The starting design was an 87-residue helical minibinder set against a monooxygenase from Fructilactobacillus.

Target sequence: MIRKISVTFGSEAILKQIMKKYPERHMALFAAANNAHGMQLVDYSGEDSVFTSPVVYEVNAHAGNDDWEHYISYIEISPSKDQRQILDAQVSNFMSNPDTPTGMTGVYYLTAEGNSDSRILLTLWKQQYDCMKWEKSEQHDFVSYQTFKNDFSANYHEIGYQRVQPKA

Starting binder sequence: SIQDMLQWGKDAVLKDMKKIDLNDKDLKKKLAKVETMEEALAFMKELLKVLEEEAAKATGEKKKLTLDFIDFVSKFISLLTFHIANQ

A model of the two together, with the target as the first chain:
């Protein structure tokens, strides 16, 4: 079971150099889907980060048969203490439900290292379109912006990334 | 299918236009004529500009709904851009 997921940001050229430096690691290069122009390198090896300035996520729970080759989505919430208890329970129910959203291949419930109040739902998808359909469905309501929009302490972010295939 | 994706996007836009009481007949006519990803992309970029102006004027719940609509349109632009680039 993966205990940690590490990410770093940078130019495509720099991130590809890092990938080449650590060929034994399971890494995937992603480009932000919401026109942010950002690139992210994800290390999903489950080991300590090799990155100089990583964002490190501790894995609280994981479900599914991961497919890192297509699209991933981060929903980051910094909920109030009361909202966090509710969110933790709703995520547990969601992840234990065998009726998974169409096209979702994996889900991770994470806490950012150094920020114990943060909660991140990282979802892995066959394609962005499947994730967007889920985001418009009632199955997504427990983590939606609409659910958290009136909690000023929540700090809500939702960002998606498309897999960038390295050329031979 | 690409046509299923386009039809889904069109339906979602019409629903969100109703939520914010955006009754622009010209936009609805343009949307009805969209058949390709390239046409959808051009439409979504035009719609995004309109929504940004609406959000600047809006307050309260209407502003929150308009910002949510902007987020959807931005993601759909990204989706279309990806699929066009990978044809």
């Amino acid at each position: 079971m993966i205990r940690k997921i590490s990410v770093t940001f940078g130019s495509e050229a720099i991130l590809k150099q890092i990938m080449k430096k650590y060929p034994e690691r399971h890494m995937a290069l992603f480009a932000a889907a919401n026109n942010a122009h950002g690139m992210q390198l994800v290390d999903y090896s489950g080991e300590d980060s090799v990155f100089t300035s990583p964002v490190v996520y501790e894995v609280n729970a994981h479900a599914g048969n991961d497919d890192w080759e297509h699209y991933i989505s981060y929903i980051e919430i910094s909920p109030s203490k009361d909202q966090r208890q509710i969110l933790d329970a709703q995520v547990s129910n969601f992840m234990s439900n065998p009726d998974t959203p169409t096209g979702m291949t994996g889900v991770y419930y994470l806490t950012a290292e150094g920020n114990s109040d943060s909660r991140i739902l990282l979802t892995l998808w066959k394609q962005q379109y499947d994730c967007m359909k889920w985001e418009k469905s009632e199955q997504h309501d427990f983590v939606s912006y609409q659910t958290f929009k009136n909690d000023f302490s929540a700090n809500y972010h939702e960002i998606g990334y498309q897999r960038v295939q390295p050329k031979a | 299918s690409i046509q299923d994706m386009l039809q889904w996007g069109k339906d979602a836009v019409l629903k969100d236009m109703k939520k914010i009481d955006l009754n622009d007949k010209d936009l609805k006519k343009k949307l009805a004529k969209v058949e390709t990803m390239e046409e959808a992309l051009a439409f979504m970029k035009e719609l995004l500009k309109v929504l940004e102006e609406e959000a600047a004027k809006a307050t309260g719940e209407k502003k929150k709904l308009t910002l949510d609509f902007i987020d959807f349109v931005s993601k759909f632009i990204s989706l279309l851009t990806f699929h066009i680039a990978n044809q």

All structures here, and the direction of every binding change, came from computation and were never checked by measurement.

From the binder's first helix, Met5 touched target Tyr129, Trp8 lay across target Tyr129, Met132, Lys133 and Lys136, and Asp16 paired with Lys136. On its fourth helix, Phe72, Lys75, Phe76 and Leu79 surrounded target Met132. To one side, binder Ser78 and Phe82 met target Ala33 and Gln162; to the other, binder Glu61 and Lys64 reached target Lys149 and Asn150. This design was the initial running best, and each mutant was built on the running best of the moment.

The E61H/L79P mutant was predicted to bind much less tightly than the running best. Binder His61 lost the glutamate's salt bridge to target Lys149, and Pro79 kept target Gln128 but left Tyr129 and Met132. Proline, lacking a backbone NH, may also have disturbed the fourth helix.

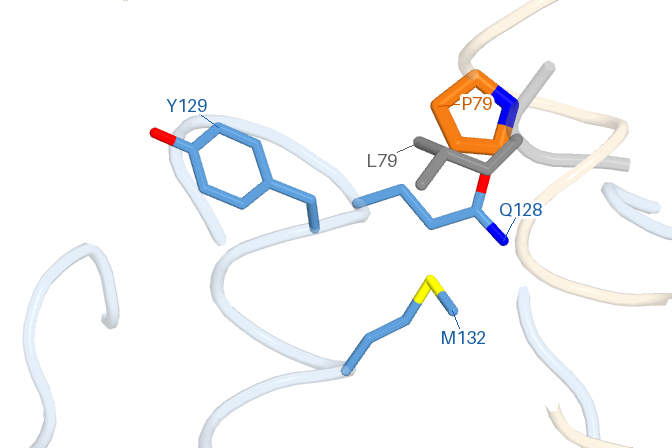
L79P beside target Gln128, Tyr129 and Met132, with the old side chain gray, the new one orange and target residues blue. Only one of the repeated predictions is pictured each time, with dashes for its possible hydrogen bonds; the text counts only contacts that most of the models share.

With F76Y and L79A, predicted affinity fell sharply. Binder Tyr76 still touched target Met132, but Ala79 reached only Gln128, probably leaving a hydrophobic patch uncovered. Binder Lys75 also lost its hydrogen bond to the Gln128 backbone.

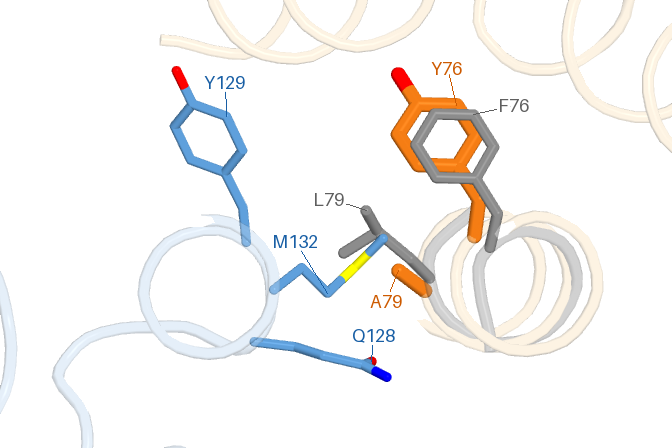
L79A and F76Y with target Gln128, Tyr129 and Met132.

K75N and F76I left a weaker predicted binder. Both new side chains stayed against target Met132, but the short, neutral Asn75 gave up the lysine's salt bridges to target Glu135 and Glu158, the likeliest cost.

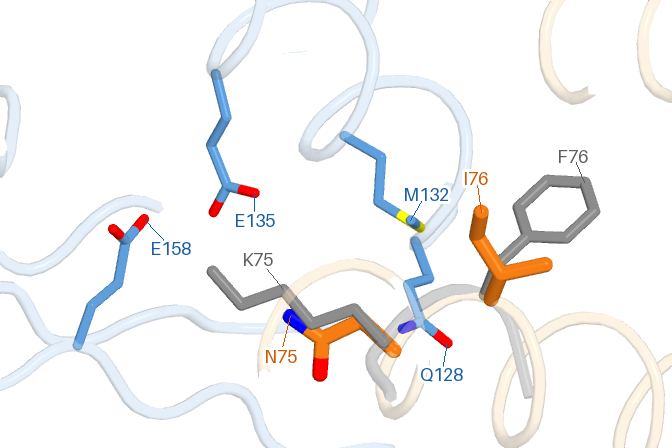
K75N and F76I with target Gln128, Met132, Glu135 and Glu158.

For the F72Y/L79I mutant, binding was expected to drop far below the running best. Binder Tyr72 and Ile79 kept their predecessors' partners around target Met132, so local contacts did not explain the fall. Farther along, binder Glu61 and Lys64 lost their hold on target Lys149 and Asn150.

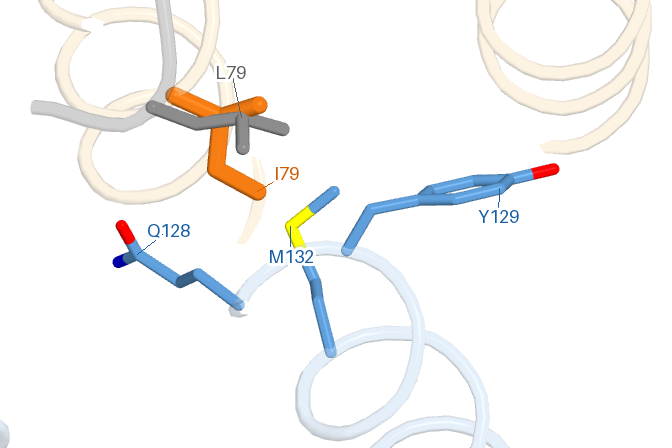
L79I with target Gln128, Tyr129 and Met132.

Introducing M5F and K75Q weakened predicted binding. Binder Phe5 added target Met132 to its Tyr129 contact, but binder Trp8 lost both, suggesting that the rings competed for space. Gln75 hydrogen-bonded to target Glu135, yet had no charge to sustain either salt bridge.

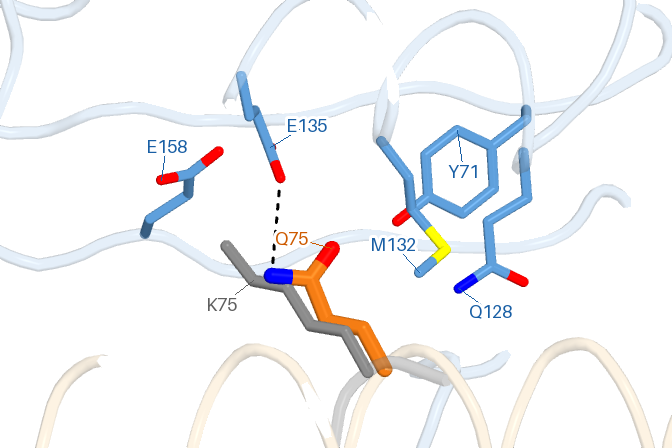
K75Q with target Gln128, Met132, Glu135 and Glu158.

The L79V/F82K mutant bound less tightly in the model. The shorter binder Val79 kept target Gln128 and Tyr129 but fell short of Met132, while Lys82 only grazed target Gln162, where the phenyl ring had rested. Either loss of packing could have mattered.

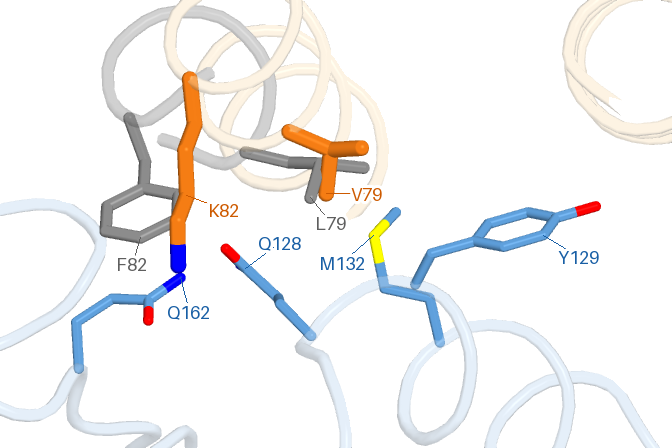
L79V and F82K with target Gln128, Tyr129, Met132 and Gln162.

With L67E and D71M, predicted affinity increased. Binder Leu67 had made no lasting contact, whereas Glu67 hydrogen-bonded to target Tyr145. Binder Asp71 had sat near the like charge of target Glu158; Met71 instead nestled against both Glu158 and Tyr145, plausibly trading repulsion for packing. Binder Asp68 also came to rest on Tyr145. Both replacements were carried forward into the new running best.

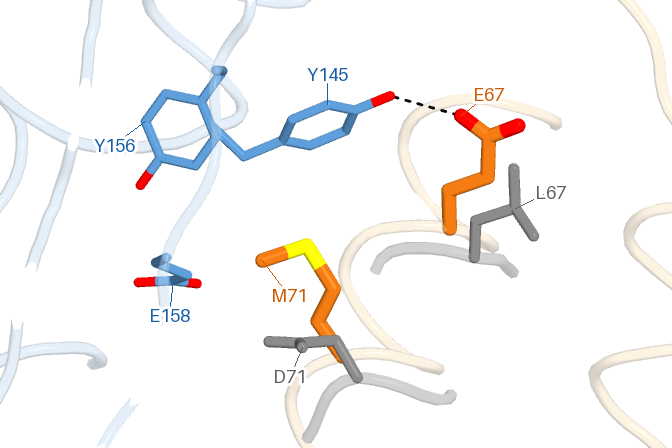
D71M and L67E with target Tyr145, Tyr156 and Glu158.

E61K and K75T made a much weaker predicted binder. Binder Lys61 could not pair with target Lys149 as the glutamate had. Thr75 retained only target Met132, giving up the Gln128 backbone and both glutamates, which suggested again that this position needed length and positive charge.

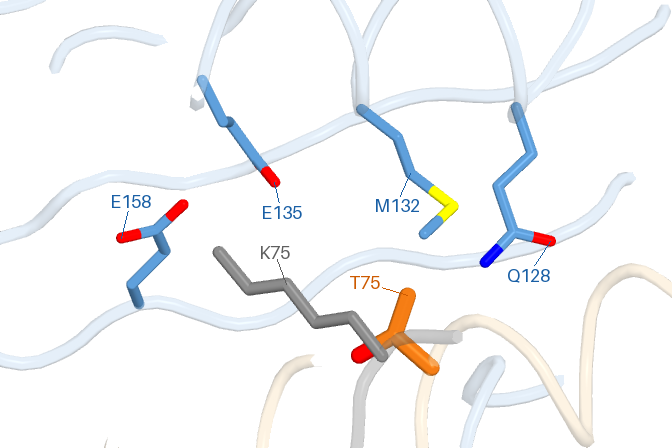
K75T with target Gln128, Met132, Glu135 and Glu158.

With F76Y and L79Y in place, binding was expected to decrease steeply. Binder Tyr76 held target Met132, but Tyr79 touched only Gln128, perhaps because its ring could not fit where leucine had met Tyr129 and Met132. Binder Glu67 also lost its hydrogen bond to target Tyr145.

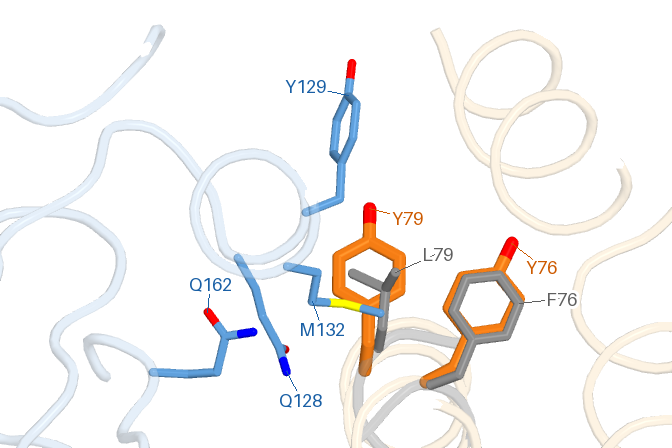
L79Y and F76Y with target Gln128, Tyr129, Met132 and Gln162.

Introducing E67N and F72G greatly weakened predicted binding. The shorter binder Asn67 lost target Tyr145. Gly72 merely brushed target Met132, where phenylalanine had covered both Met132 and Lys136, and glycine may have loosened the helix as well.

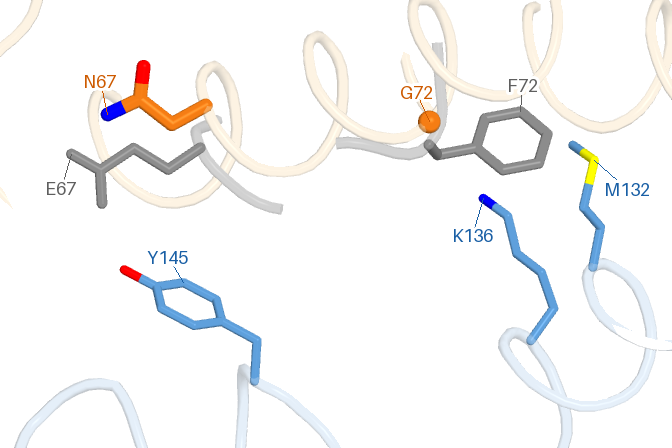
F72G and E67N with target Met132, Lys136 and Tyr145.

The D68R/F82I mutant was computed to bind less tightly than the running best. Binder Ile82 still met target Gln162. Arg68 kept target Tyr145 but lost the aspartate's contact with Gln146, and binder Lys64 and Glu67 lost hydrogen bonds nearby, so the long side chain may have unsettled its neighbours.

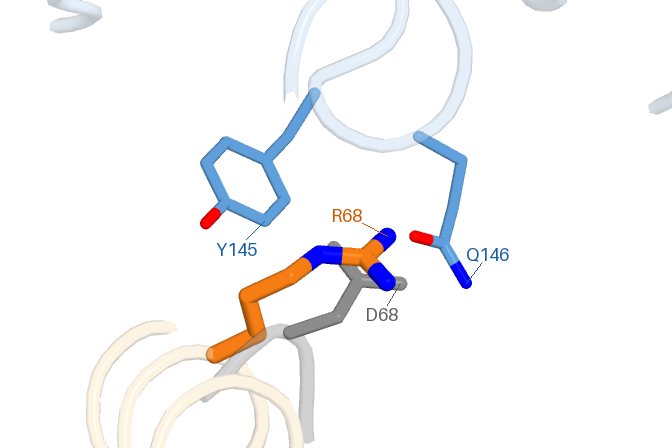
D68R with target Tyr145 and Gln146.

With E61A and F76T, predicted affinity decreased. Binder Ala61 could form no salt bridge to target Lys149, and the small, polar Thr76 scarcely reached target Met132, which the phenyl ring had helped cover. The pairing left their shares of the loss unresolved.

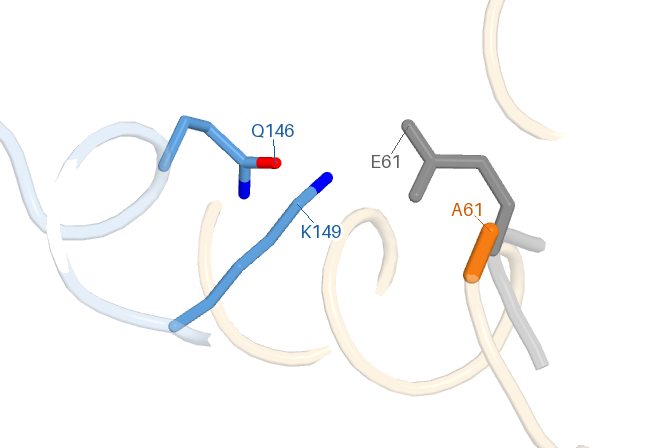
E61A with target Gln146 and Lys149.

A12W and M71F left a far weaker predicted binder. Binder Trp12 gained packing against target Met132 and Lys136, where alanine had only skimmed Lys136. However, Phe71 kept target Tyr145 without Glu158, and binder Glu61, Lys64 and Glu67 all lost polar contacts. The added bulk may have shifted the binder's seating.

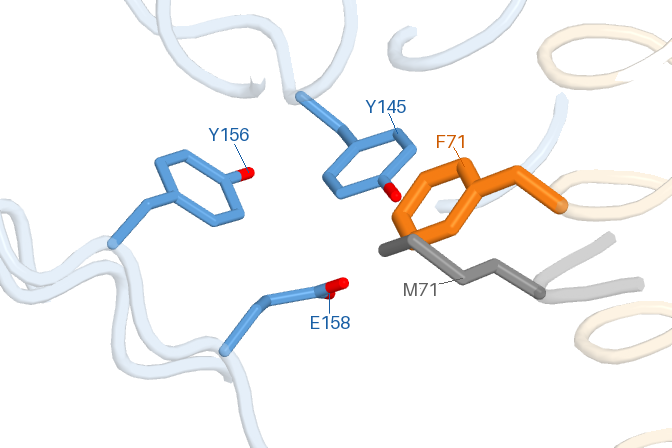
M71F with target Tyr145, Tyr156 and Glu158.

For D4Y with M5R, binding was expected to fall far below the running best. Binder Asp4 had lightly touched target Tyr129, and Met5 had leaned against it. The mutant could not be placed reliably on the target, so no new contacts were available to explain the result.

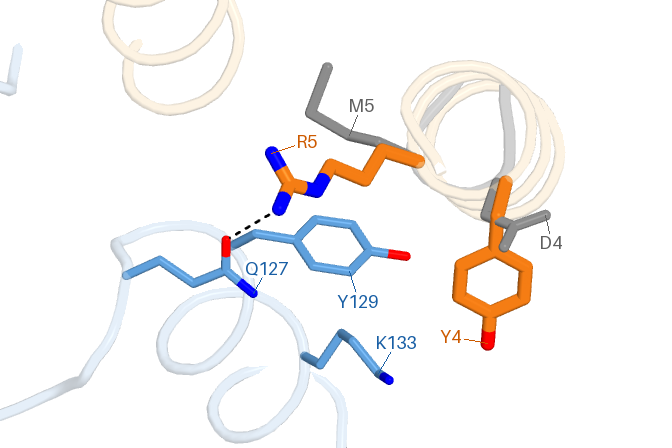
M5R and D4Y with target Gln127, Tyr129 and Lys133.

Introducing K64I and L65I improved predicted binding. Binder Lys64 had made backbone hydrogen bonds with target Gln146 and Lys149; Ile64 instead fitted against Tyr145, Gln146, Lys149 and Asn150. Ile65, like the leucine, hardly met Gln146, so the gain probably came from position 64, where a compact hydrophobic group replaced a positive charge beside Lys149. Binder Asp68 gained a hydrogen bond to Gln146, while Glu61 lost its salt bridge. Both replacements joined the running best.

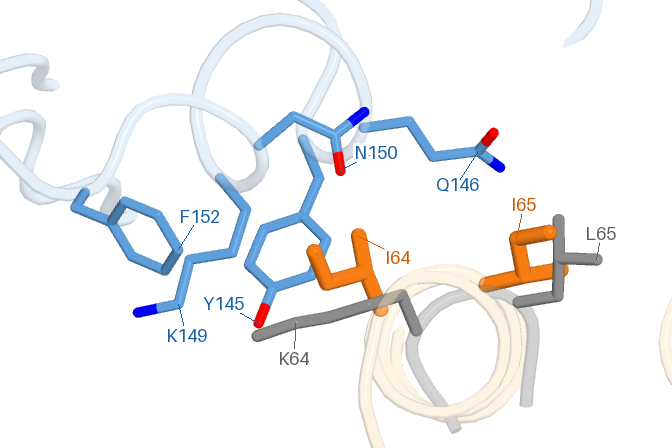
K64I and L65I with target Tyr145, Gln146, Lys149, Asn150 and Phe152.

The E61K/F82Y mutant was predicted to bind about as tightly as the running best. Binder Glu61 now had no salt bridge to lose, and Lys61 just grazed target Asn150. Tyr82 rested on target Gln162 as phenylalanine had. Neither replacement was kept.

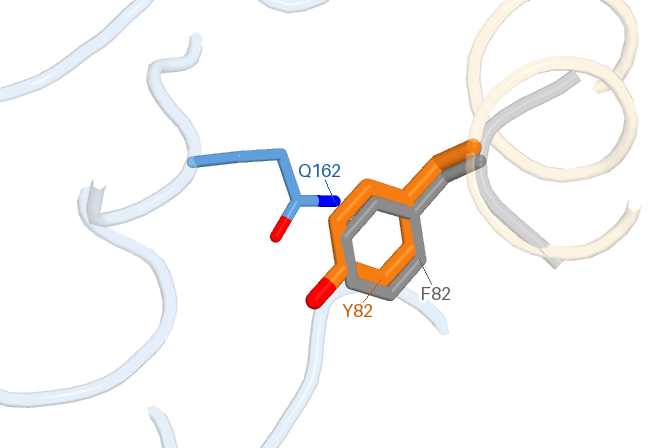
F82Y with target Gln162.

With F72Y and L79F, predicted affinity dropped sharply. Both binder residues kept their partners, and Tyr72 even added a hydrogen bond to the backbone of target Met132, although binder Lys75 lost its contact with that residue. Crowding around Met132 was possible, but the contacts did not account for so large a loss.

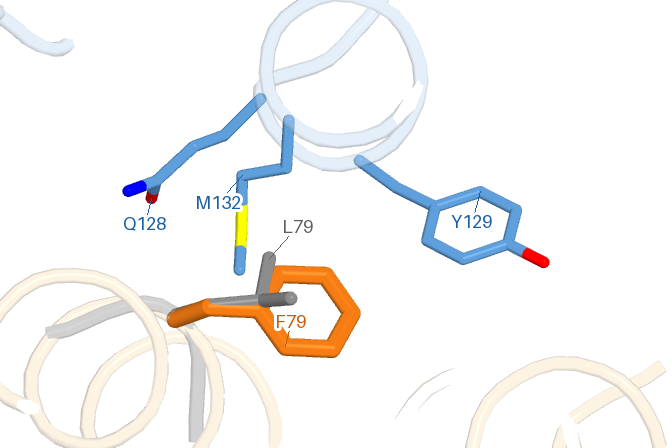
L79F with target Gln128, Tyr129 and Met132.

E67G and F72H left a weaker predicted binder. Binder Gly67 lost the hydrogen bond and most of the packing with target Tyr145. The smaller, more polar His72 kept target Lys136 but left Met132, probably thinning the hydrophobic cover.

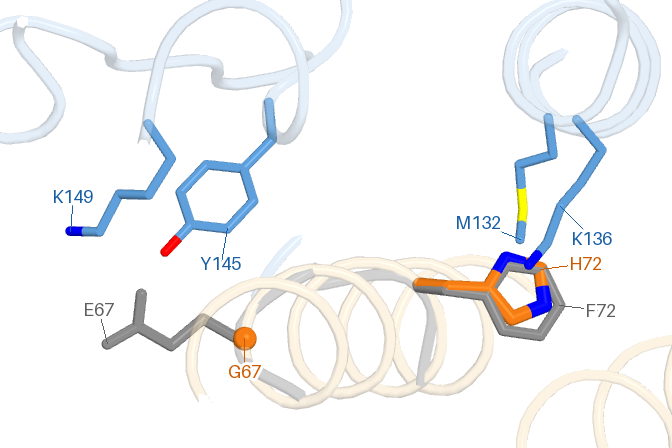
F72H and E67G with target Met132, Lys136, Tyr145 and Lys149.

The best design overall carried K64I, L65I, L67E and D71M. It had a confidently modelled interface and was predicted to bind far better than the start.

Final binder sequence: SIQDMLQWGKDAVLKDMKKIDLNDKDLKKKLAKVETMEEALAFMKELLKVLEEEAAKATGEKKIITEDFIMFVSKFISLLTFHIANQ

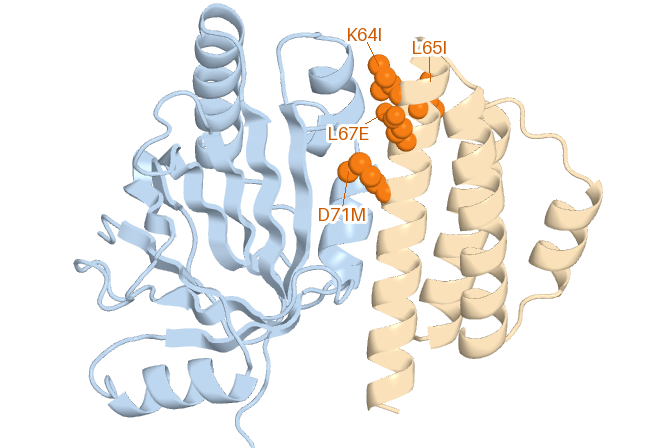
The whole final complex, with the target pale blue, the binder pale orange and side chains that differ from the start as orange spheres.

Because replacements came in pairs, preferences at single positions remained inferences. The predictions favored a closely fitted hydrophobic cover over target Tyr129 and Met132, supplied by binder Met5, Trp8, Phe72, Phe76 and Leu79. Every mutant that altered 72, 76 or 79 fared worse, even with similar side chains. They also favored a long, positive Lys75 reaching target Glu135 and Glu158, with binder Asp16 left paired to target Lys136.

Around target Tyr145 and Gln146, the predictions favored a compact hydrophobic residue at binder position 64, hydrogen-bond acceptors at 67 and 68, and a flexible, uncharged methionine at 71. Position 82 accepted either phenylalanine or tyrosine against target Gln162, and 61 seemed tolerant once its salt bridge was gone. They argued against negative charge beside target Glu158, neutral residues at 75, glycine or proline in the fourth helix, and extra bulk around target Met132.